Our target was a bacterial acyl carrier protein, with this sequence: MNNDVFEKVQAIIVEQFEKDPQEVTRDKLLVEDLELDSLDMFDFVCALEKEYDFHFEREMGSSVGTVGDIVEQLEQHLSK

Our starting binder was a nanobody, numbered here sequentially rather than by an antibody scheme: QVKLQESGGGLVQPGGSLRLSCASSVPLFILNVVGWYRQAPGKQRELVAGINRGSRTRYADSVKGRFTISRDDAKNTVFLQMNSLTTEDTAVYYCNALRLIPGGFLRYWGQGTQVTVSS

Computed backbone of the complex, before any changes:
Amino acid sequence: MNNDVFEKVQAIIVEQFEKDPQEVTRDKLLVEDLELDSLDMFDFVCALEKEYDFHFEREMGSSVGTVGDIVEQLEQHLSK
Amino acid sequence: QVKLQESGGGLVQPGGSLRLSCASSVPLFILNVVGWYRQAPGKQRELVAGINRGSRTRYADSVKGRFTISRDDAKNTVFLQMNSLTTEDTAVYYCNALRLIPGGFLRYWGQGTQVTVSS
Repeated sequence: MNNDVFEKVQAIIVEQFEKDPQEVTRDKLLVEDLELDSLDMFDFVCALEKEYDFHFEREMGSSVGTVGDIVEQLEQHLSK
Repeated sequence: QVKLQESGGGLVQPGGSLRLSCASSVPLFILNVVGWYRQAPGKQRELVAGINRGSRTRYADSVKGRFTISRDDAKNTVFLQMNSLTTEDTAVYYCNALRLIPGGFLRYWGQGTQVTVSS
């Protein structure tokens, strides 16, 4: 099983928002659990788009709530 | 359906200024953050600036002190004032928005406006 995408997403969240790595798990809600405010979310989304050289389309973002949801969408994008 | 429309791009000489506008089809208070990305030929898209509903702002390091993002809620429009432009600022500039919803977010993009800085 490839955890490379999860580990990269986790590292971004830990570094940018000074979170405990052990508290950043796939089931955590980005806003409600990790307490990212609107500008944090904006920065986070921008960092992901830069890391993987793509942008979230309107429809891709409509069901994203947890760290795991983001990872799954990124993995789908990378596997085409 | 949220639509974002950019305007104000064009050709300008180095050292010059441009003001970009992003008109929203919905009241700005519906959108948690509105901002600008840019993409130069052969480069990745990069964040330029963002502004939230409380008028807090964020800028990329490369534009701090030269660019100013602002909003006019009565006009449903976000502006990017770009001063002291250099050829490295040449890019397509995209307005974009983030709307937070329970359990997630929605992302909106404009079509882009070309900014060309050339002597």

The site centered on a target helix presenting hydrophobic Leu39, Met41, Phe42 and Val45, bordered by acidic Asp37, Asp43 and Glu49, and continued along the loop from His55 to Gly65. The nanobody met it with its CDR loops and part of its framework. Nothing was tested at the bench, so every structure and binding outcome here is a computed prediction. Each variant was compared with the parent sequence, meaning the best design up to that point.

We began with Gly35Met in CDR1 and Phe105Leu in CDR3. The glycine had grazed target Phe42, and the phenylalanine had rested against target Met41, Val45, Gly61 and Ile70. This variant was predicted to be a far weaker binder than the parent sequence. It could not be placed reliably on the target. Crowding at 35 or a poorly filled hydrophobic patch at 105 could have been responsible.

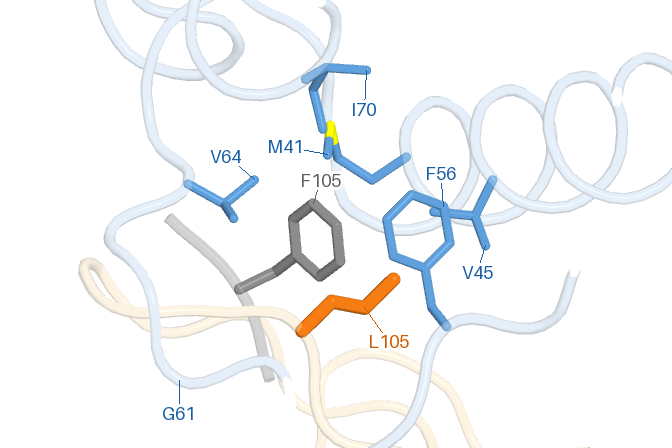
Phe105Leu is shown near target Met41, Val45 and Ile70, with the old side chain gray, the new one orange and target residues blue. Throughout, dashed lines are the polar contacts of just the one model drawn; only those that persist from model to model count as bonds in the text.

Asn32Tyr changed a CDR1 residue that had only brushed target Ser38. With it in place, the binder appeared to underperform the parent sequence in the prediction. Its position on the target became uncertain, and so slight an original contact does little to explain the loss.

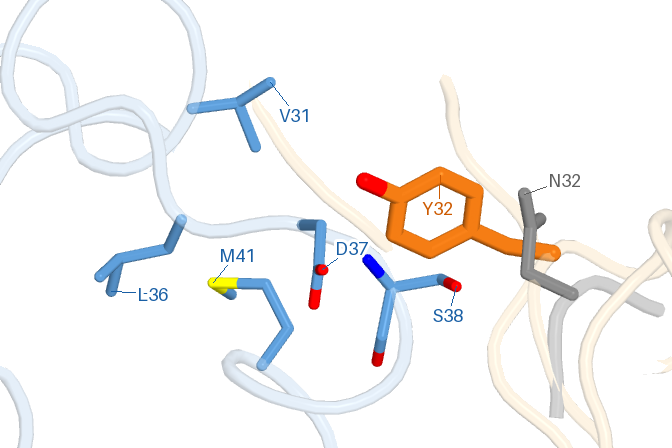
Asn32Tyr is shown near target Asp37, Ser38 and Met41.

Next came Thr57Trp in CDR2, with Leu100Tyr and Phe105Tyr in CDR3. Thr57 had skimmed target Leu39, Leu100 had leaned on target Ser38 and Met41, and Phe105 had covered its hydrophobic patch. Introducing the three was expected to lower binding. No dependable arrangement emerged. All three added bulk, and the tyrosines may have brought hydroxyls onto nonpolar surface, but their effects could not be separated.

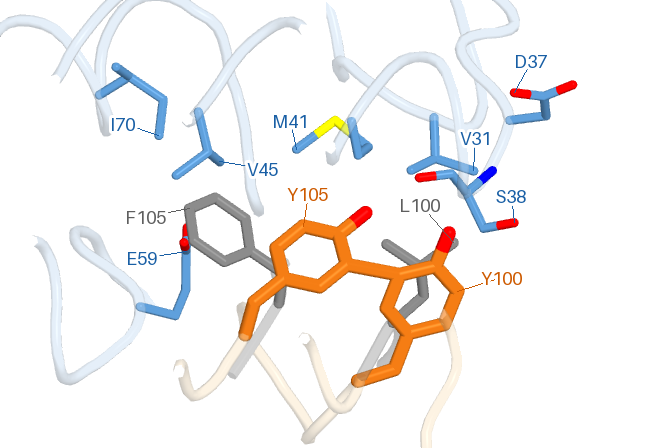
Leu100Tyr and Phe105Tyr are shown near target Ser38, Met41, Val45 and Ile70.

Gly35Glu altered only the glycine lying close to target Phe42. This variant was modelled as a much weaker binder than the parent sequence, with no trustworthy placement. Glycine has no side chain, so the likely problem was lack of room, perhaps worsened by a negative charge on an acidic target.

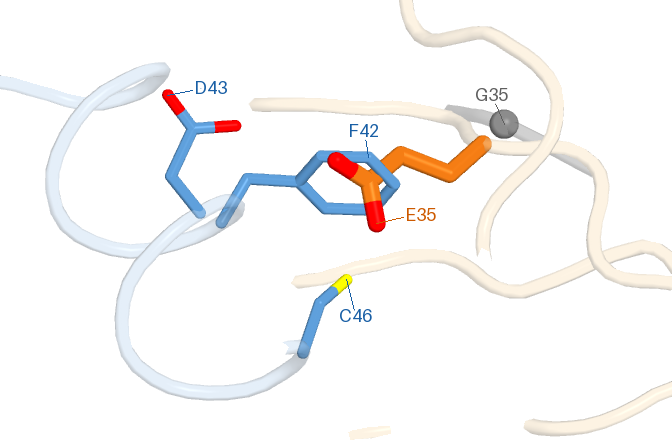
Gly35Glu, laid onto the parent's pose, is shown near target Phe42, Asp43 and Cys46.

Leu100Asn, Pro102Leu and Tyr108Arg all fell in CDR3. Leu100 had contacted target Ser38 and Met41, Pro102 had grazed target Glu32, and Tyr108 had lain against target Arg58. With these in place, the binder was predicted to fall far short of the parent sequence. The complex was left uncertain. Lost hydrophobic contact, a looser loop and repulsion between arginines were all plausible causes.

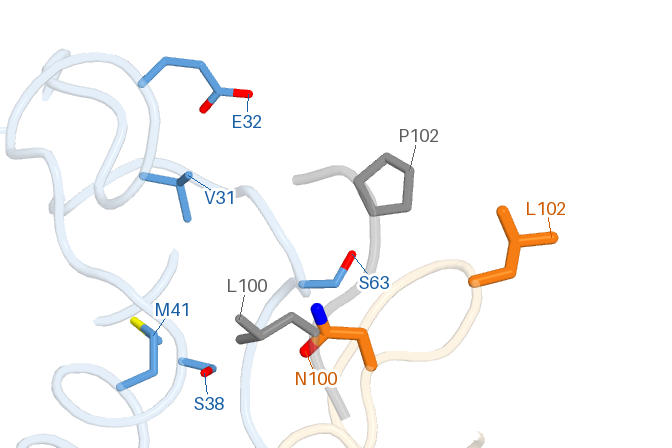
Leu100Asn and Pro102Leu are shown near target Glu32, Ser38 and Met41.

Leu106Phe changed a CDR3 residue that had made only glancing contact with target Arg58 and Ser62. Introducing it was predicted to raise binding, and this variant became the parent sequence. The ring settled against target Glu59 and Ser62. Elsewhere, binder Arg45 gained a salt bridge to target Asp53, and binder Gly103 a backbone hydrogen bond to target Val64. The broader side chain probably reached more of the target loop and helped seat its neighbors.

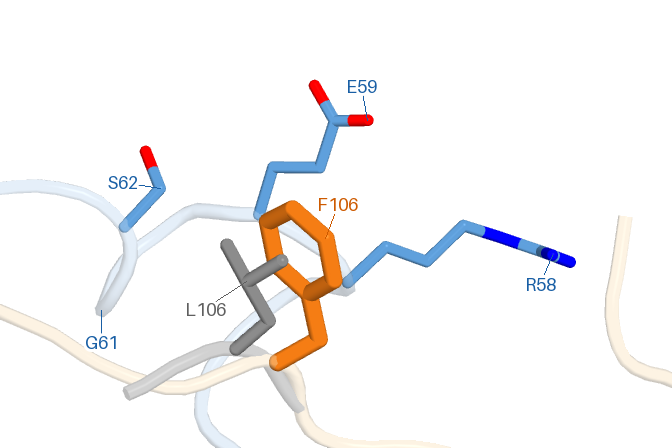
Leu106Phe is shown near target Arg58, Glu59 and Ser62.

Gly50Ser and Asn52Asp came together in CDR2. Gly50 had brushed target Leu39 and Phe42, while Asn52 had touched Leu39 and hydrogen-bonded to target Ser38. This variant was computed to be a stronger binder than the parent sequence, and both edits were carried forward. Ser50 now met Phe42, and Asp52 kept the Leu39 contact without the hydrogen bond. Binder Arg58 gained a hydrogen bond to the Leu39 backbone, although Phe106 lost target Glu59. Serine may have filled a small gap, but neither edit was tried alone.

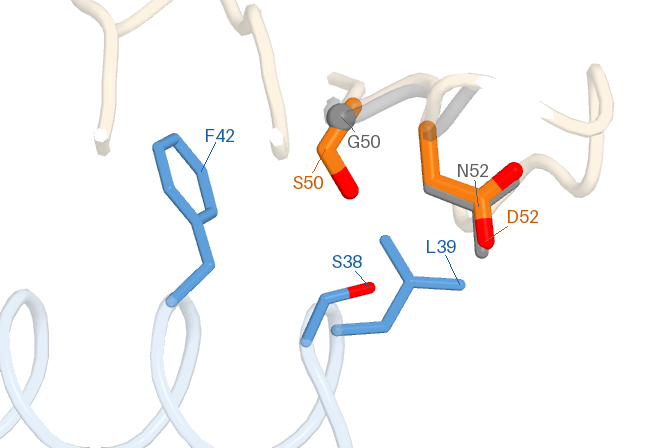
Gly50Ser and Asn52Asp are shown near target Ser38, Leu39 and Phe42.

We then had Asp52Arg, Phe105His and Tyr108Phe. Asp52 had touched target Leu39, Tyr108 target Arg58, and Phe105 a patch now including target Val45, Phe56, Val64 and Ile70. With these in place, the modelled binder badly underperformed the parent sequence. It had no reliable orientation. Polar histidine may have suited that oily patch poorly, though the charge reversal at 52 was another candidate.

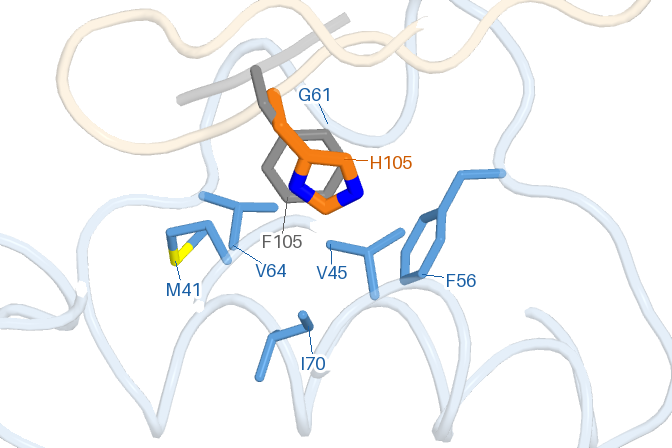
Phe105His, laid onto the parent's pose, is shown near target Val45, Phe56, Val64 and Ile70.

Asn96Trp changed a CDR3 residue resting on target Phe42. Introducing it was expected to lower binding sharply. Yet the tryptophan reached target Phe42, Val45 and Cys46, while binder Phe105 lost target Gly61. The large ring may have displaced the surrounding loop, and its extra contacts did not translate into a better design.

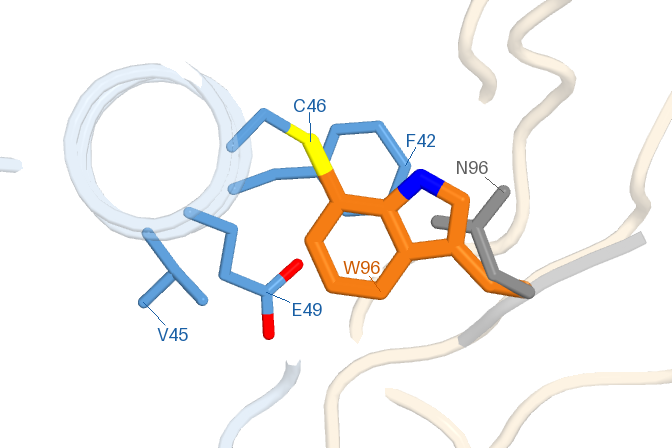
Asn96Trp is shown near target Phe42, Val45 and Cys46.

Val33Tyr altered a CDR1 residue nestled against target Ser38, Leu39 and Phe42. This variant was predicted to bind far more weakly than the parent sequence. No convincing complex formed in the model, probably because a space that fitted compact valine could not take an aromatic ring.

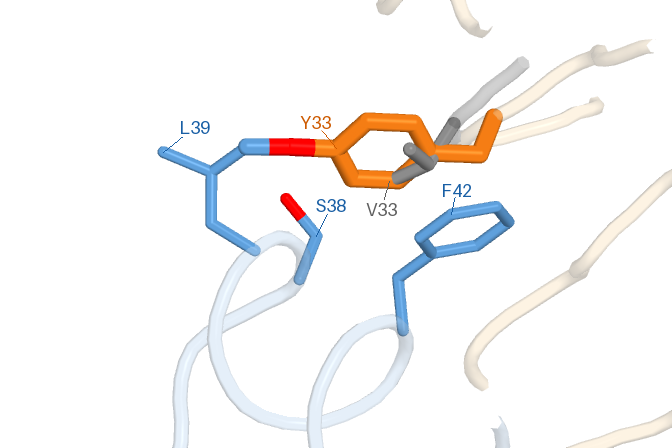
Val33Tyr is shown near target Ser38, Leu39 and Phe42.

Ile51Pro in CDR2 was combined with Asn96Leu and Arg107Pro in CDR3. Ile51 had skimmed target Leu39, Asn96 had touched target Phe42, and Arg107 had lain across target Val45 and Phe56 while pairing with Glu49. With these in place, the binder was computed to trail the parent sequence by a wide margin. Pro51 and Leu96 kept their predecessors' contacts, but Pro107 retained only Phe56, and binder Asp52 lost target Leu39. The missing salt bridge may have mattered, as may backbone strain from two prolines.

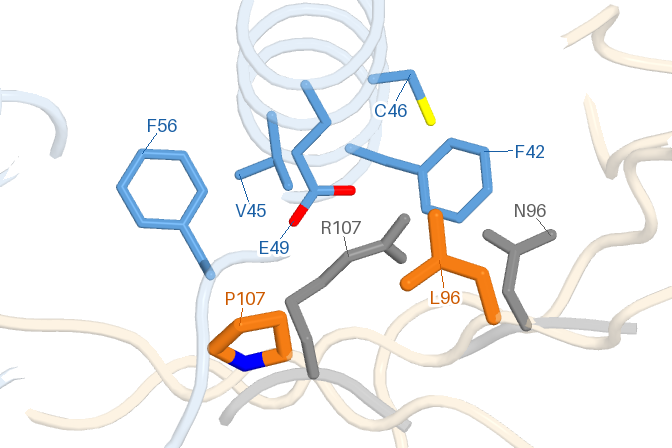
Asn96Leu and Arg107Pro are shown near target Phe42, Val45, Glu49 and Phe56.

Leu100Arg and Phe105Ser replaced the leucine beside target Met41 and the ring covering target Val45 and Ile70. Introducing them was predicted to reduce binding greatly. The binder's placement became unreliable, plausibly because two hydrophobic contacts had been given to polar side chains.

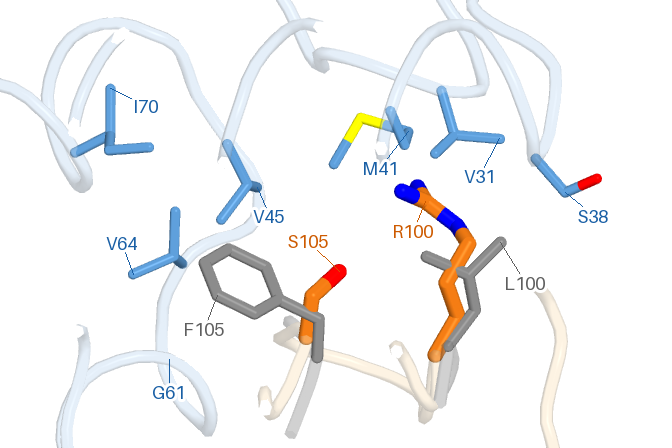
Leu100Arg and Phe105Ser, laid onto the parent's pose, are shown near target Met41, Val45 and Ile70.

Arg58Ile, Asn96Arg and Gly104Leu followed. Binder Arg58 in CDR2 had held target Leu39 and formed salt bridges with Asp40 and Asp43. Asn96 had touched target Phe42, and Gly104 had brushed target Gly61, Ser62 and Val64. This variant was modelled as a far weaker binder than the parent sequence, and its pose was uncertain. Isoleucine cannot form those salt bridges, and arginine may have crowded position 96, but no single edit could be blamed.

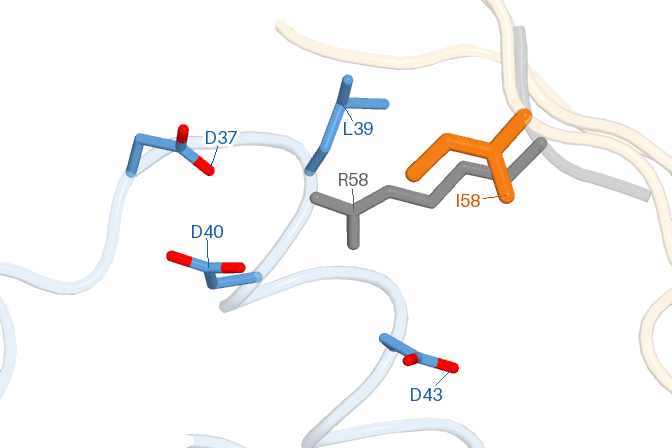
Arg58Ile is shown near target Leu39, Asp40 and Asp43.

Gly104Asn changed only that CDR3 glycine beside the target loop. With it in place, the binder was predicted to roughly match the parent sequence, which was kept. Asn104 hydrogen-bonded to the backbone of target Gly61, while binder Phe105 lost its own bond and contact there. The position apparently had room for a side chain, with gains and losses cancelling.

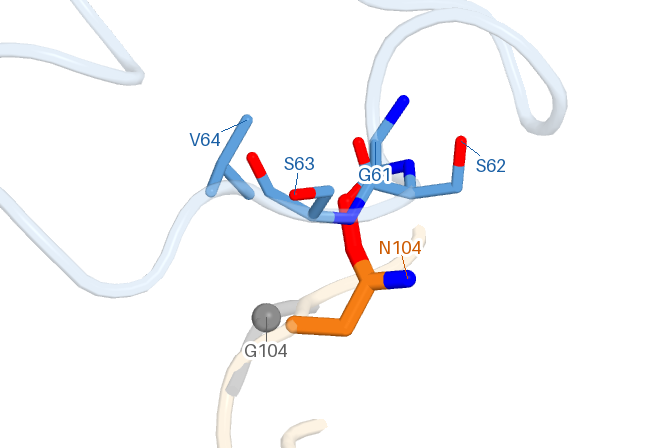
Gly104Asn is shown near target Gly61, Ser62 and Val64.

Gly35Tyr, Ser50Ile and Phe105Gln changed two small residues beside target Phe42 and the ring on the Val45 patch. Introducing them was expected to lower binding steeply. No credible placement was found. Crowding around Phe42 and the loss of hydrophobic cover would both fit the earlier variants.

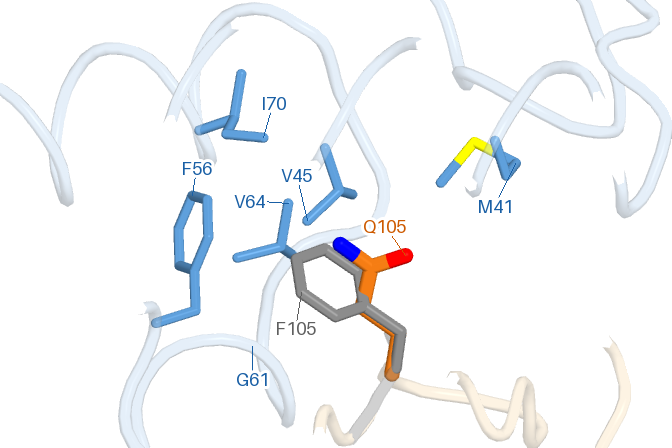
Phe105Gln, laid onto the parent's pose, is shown near target Val45, Phe56 and Ile70.

Val34Ala in CDR1 came with Gly103Tyr and Gly104Leu in CDR3. Val34 had grazed target Phe42, Gly103 had made backbone hydrogen bonds to target Val64 and Gly65, and Gly104 had lightly touched the same loop. This variant was predicted to be a stronger binder than the parent sequence, and all three edits were kept. Ala34 still just reached Phe42, Tyr103 retained only the Val64 bond, and Leu104 rested on target Gly61. Binder Phe106 also gained target Met60. CDR3 may have fitted the loop more closely, though the credit could not be divided. Leu104's presence here suggested that its companions had caused the earlier loss.

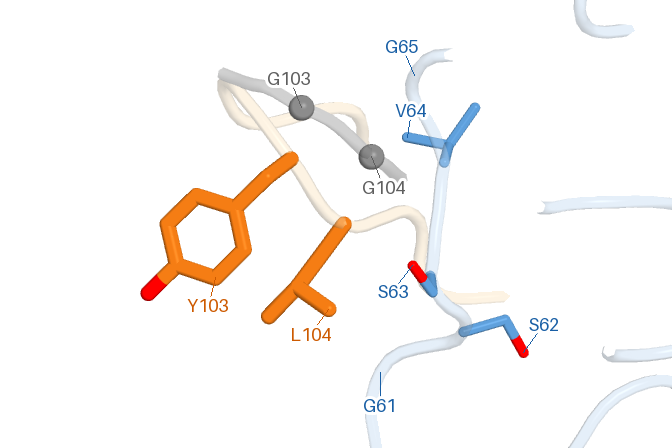
Gly103Tyr and Gly104Leu are shown near target Gly61, Val64 and Gly65.

That variant was the best overall, with a confidently modelled interface and predicted binding far better than the start. It carried Val34Ala, Gly50Ser, Asn52Asp, Gly103Tyr, Gly104Leu and Leu106Phe: QVKLQESGGGLVQPGGSLRLSCASSVPLFILNVAGWYRQAPGKQRELVASIDRGSRTRYADSVKGRFTISRDDAKNTVFLQMNSLTTEDTAVYYCNALRLIPYLFFRYWGQGTQVTVSS

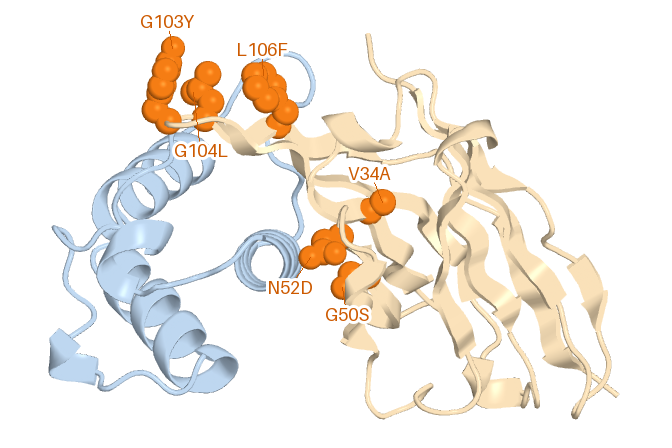
The final complex is shown with the target pale blue, the binder pale orange and the changed side chains as orange spheres.

So what did this target want? Around its Leu39, Met41 and Phe42, the predictions favored compact binder residues at Val33, Gly35, Ser50 and Asn96, with leucines at 98 and 100. They favored Phe105 over the target's Val45, Phe56, Val64 and Ile70, although that residue was never changed alone. The best design also paired binder arginines with target acids: Arg56 with Asp37, Arg58 with Asp40 and Asp43, Arg107 with Glu49, and Arg45 with Asp53.

Added bulk was favored along the target loop from Glu59 to Gly65, most clearly as Phe106, and also as Tyr103 and Leu104 within their combination. The predictions argued against large side chains at binder positions 32, 33, 35 and 96. More tentatively, they argued against polar replacements at 100 and 105 and against removing the arginines that face the target's acids.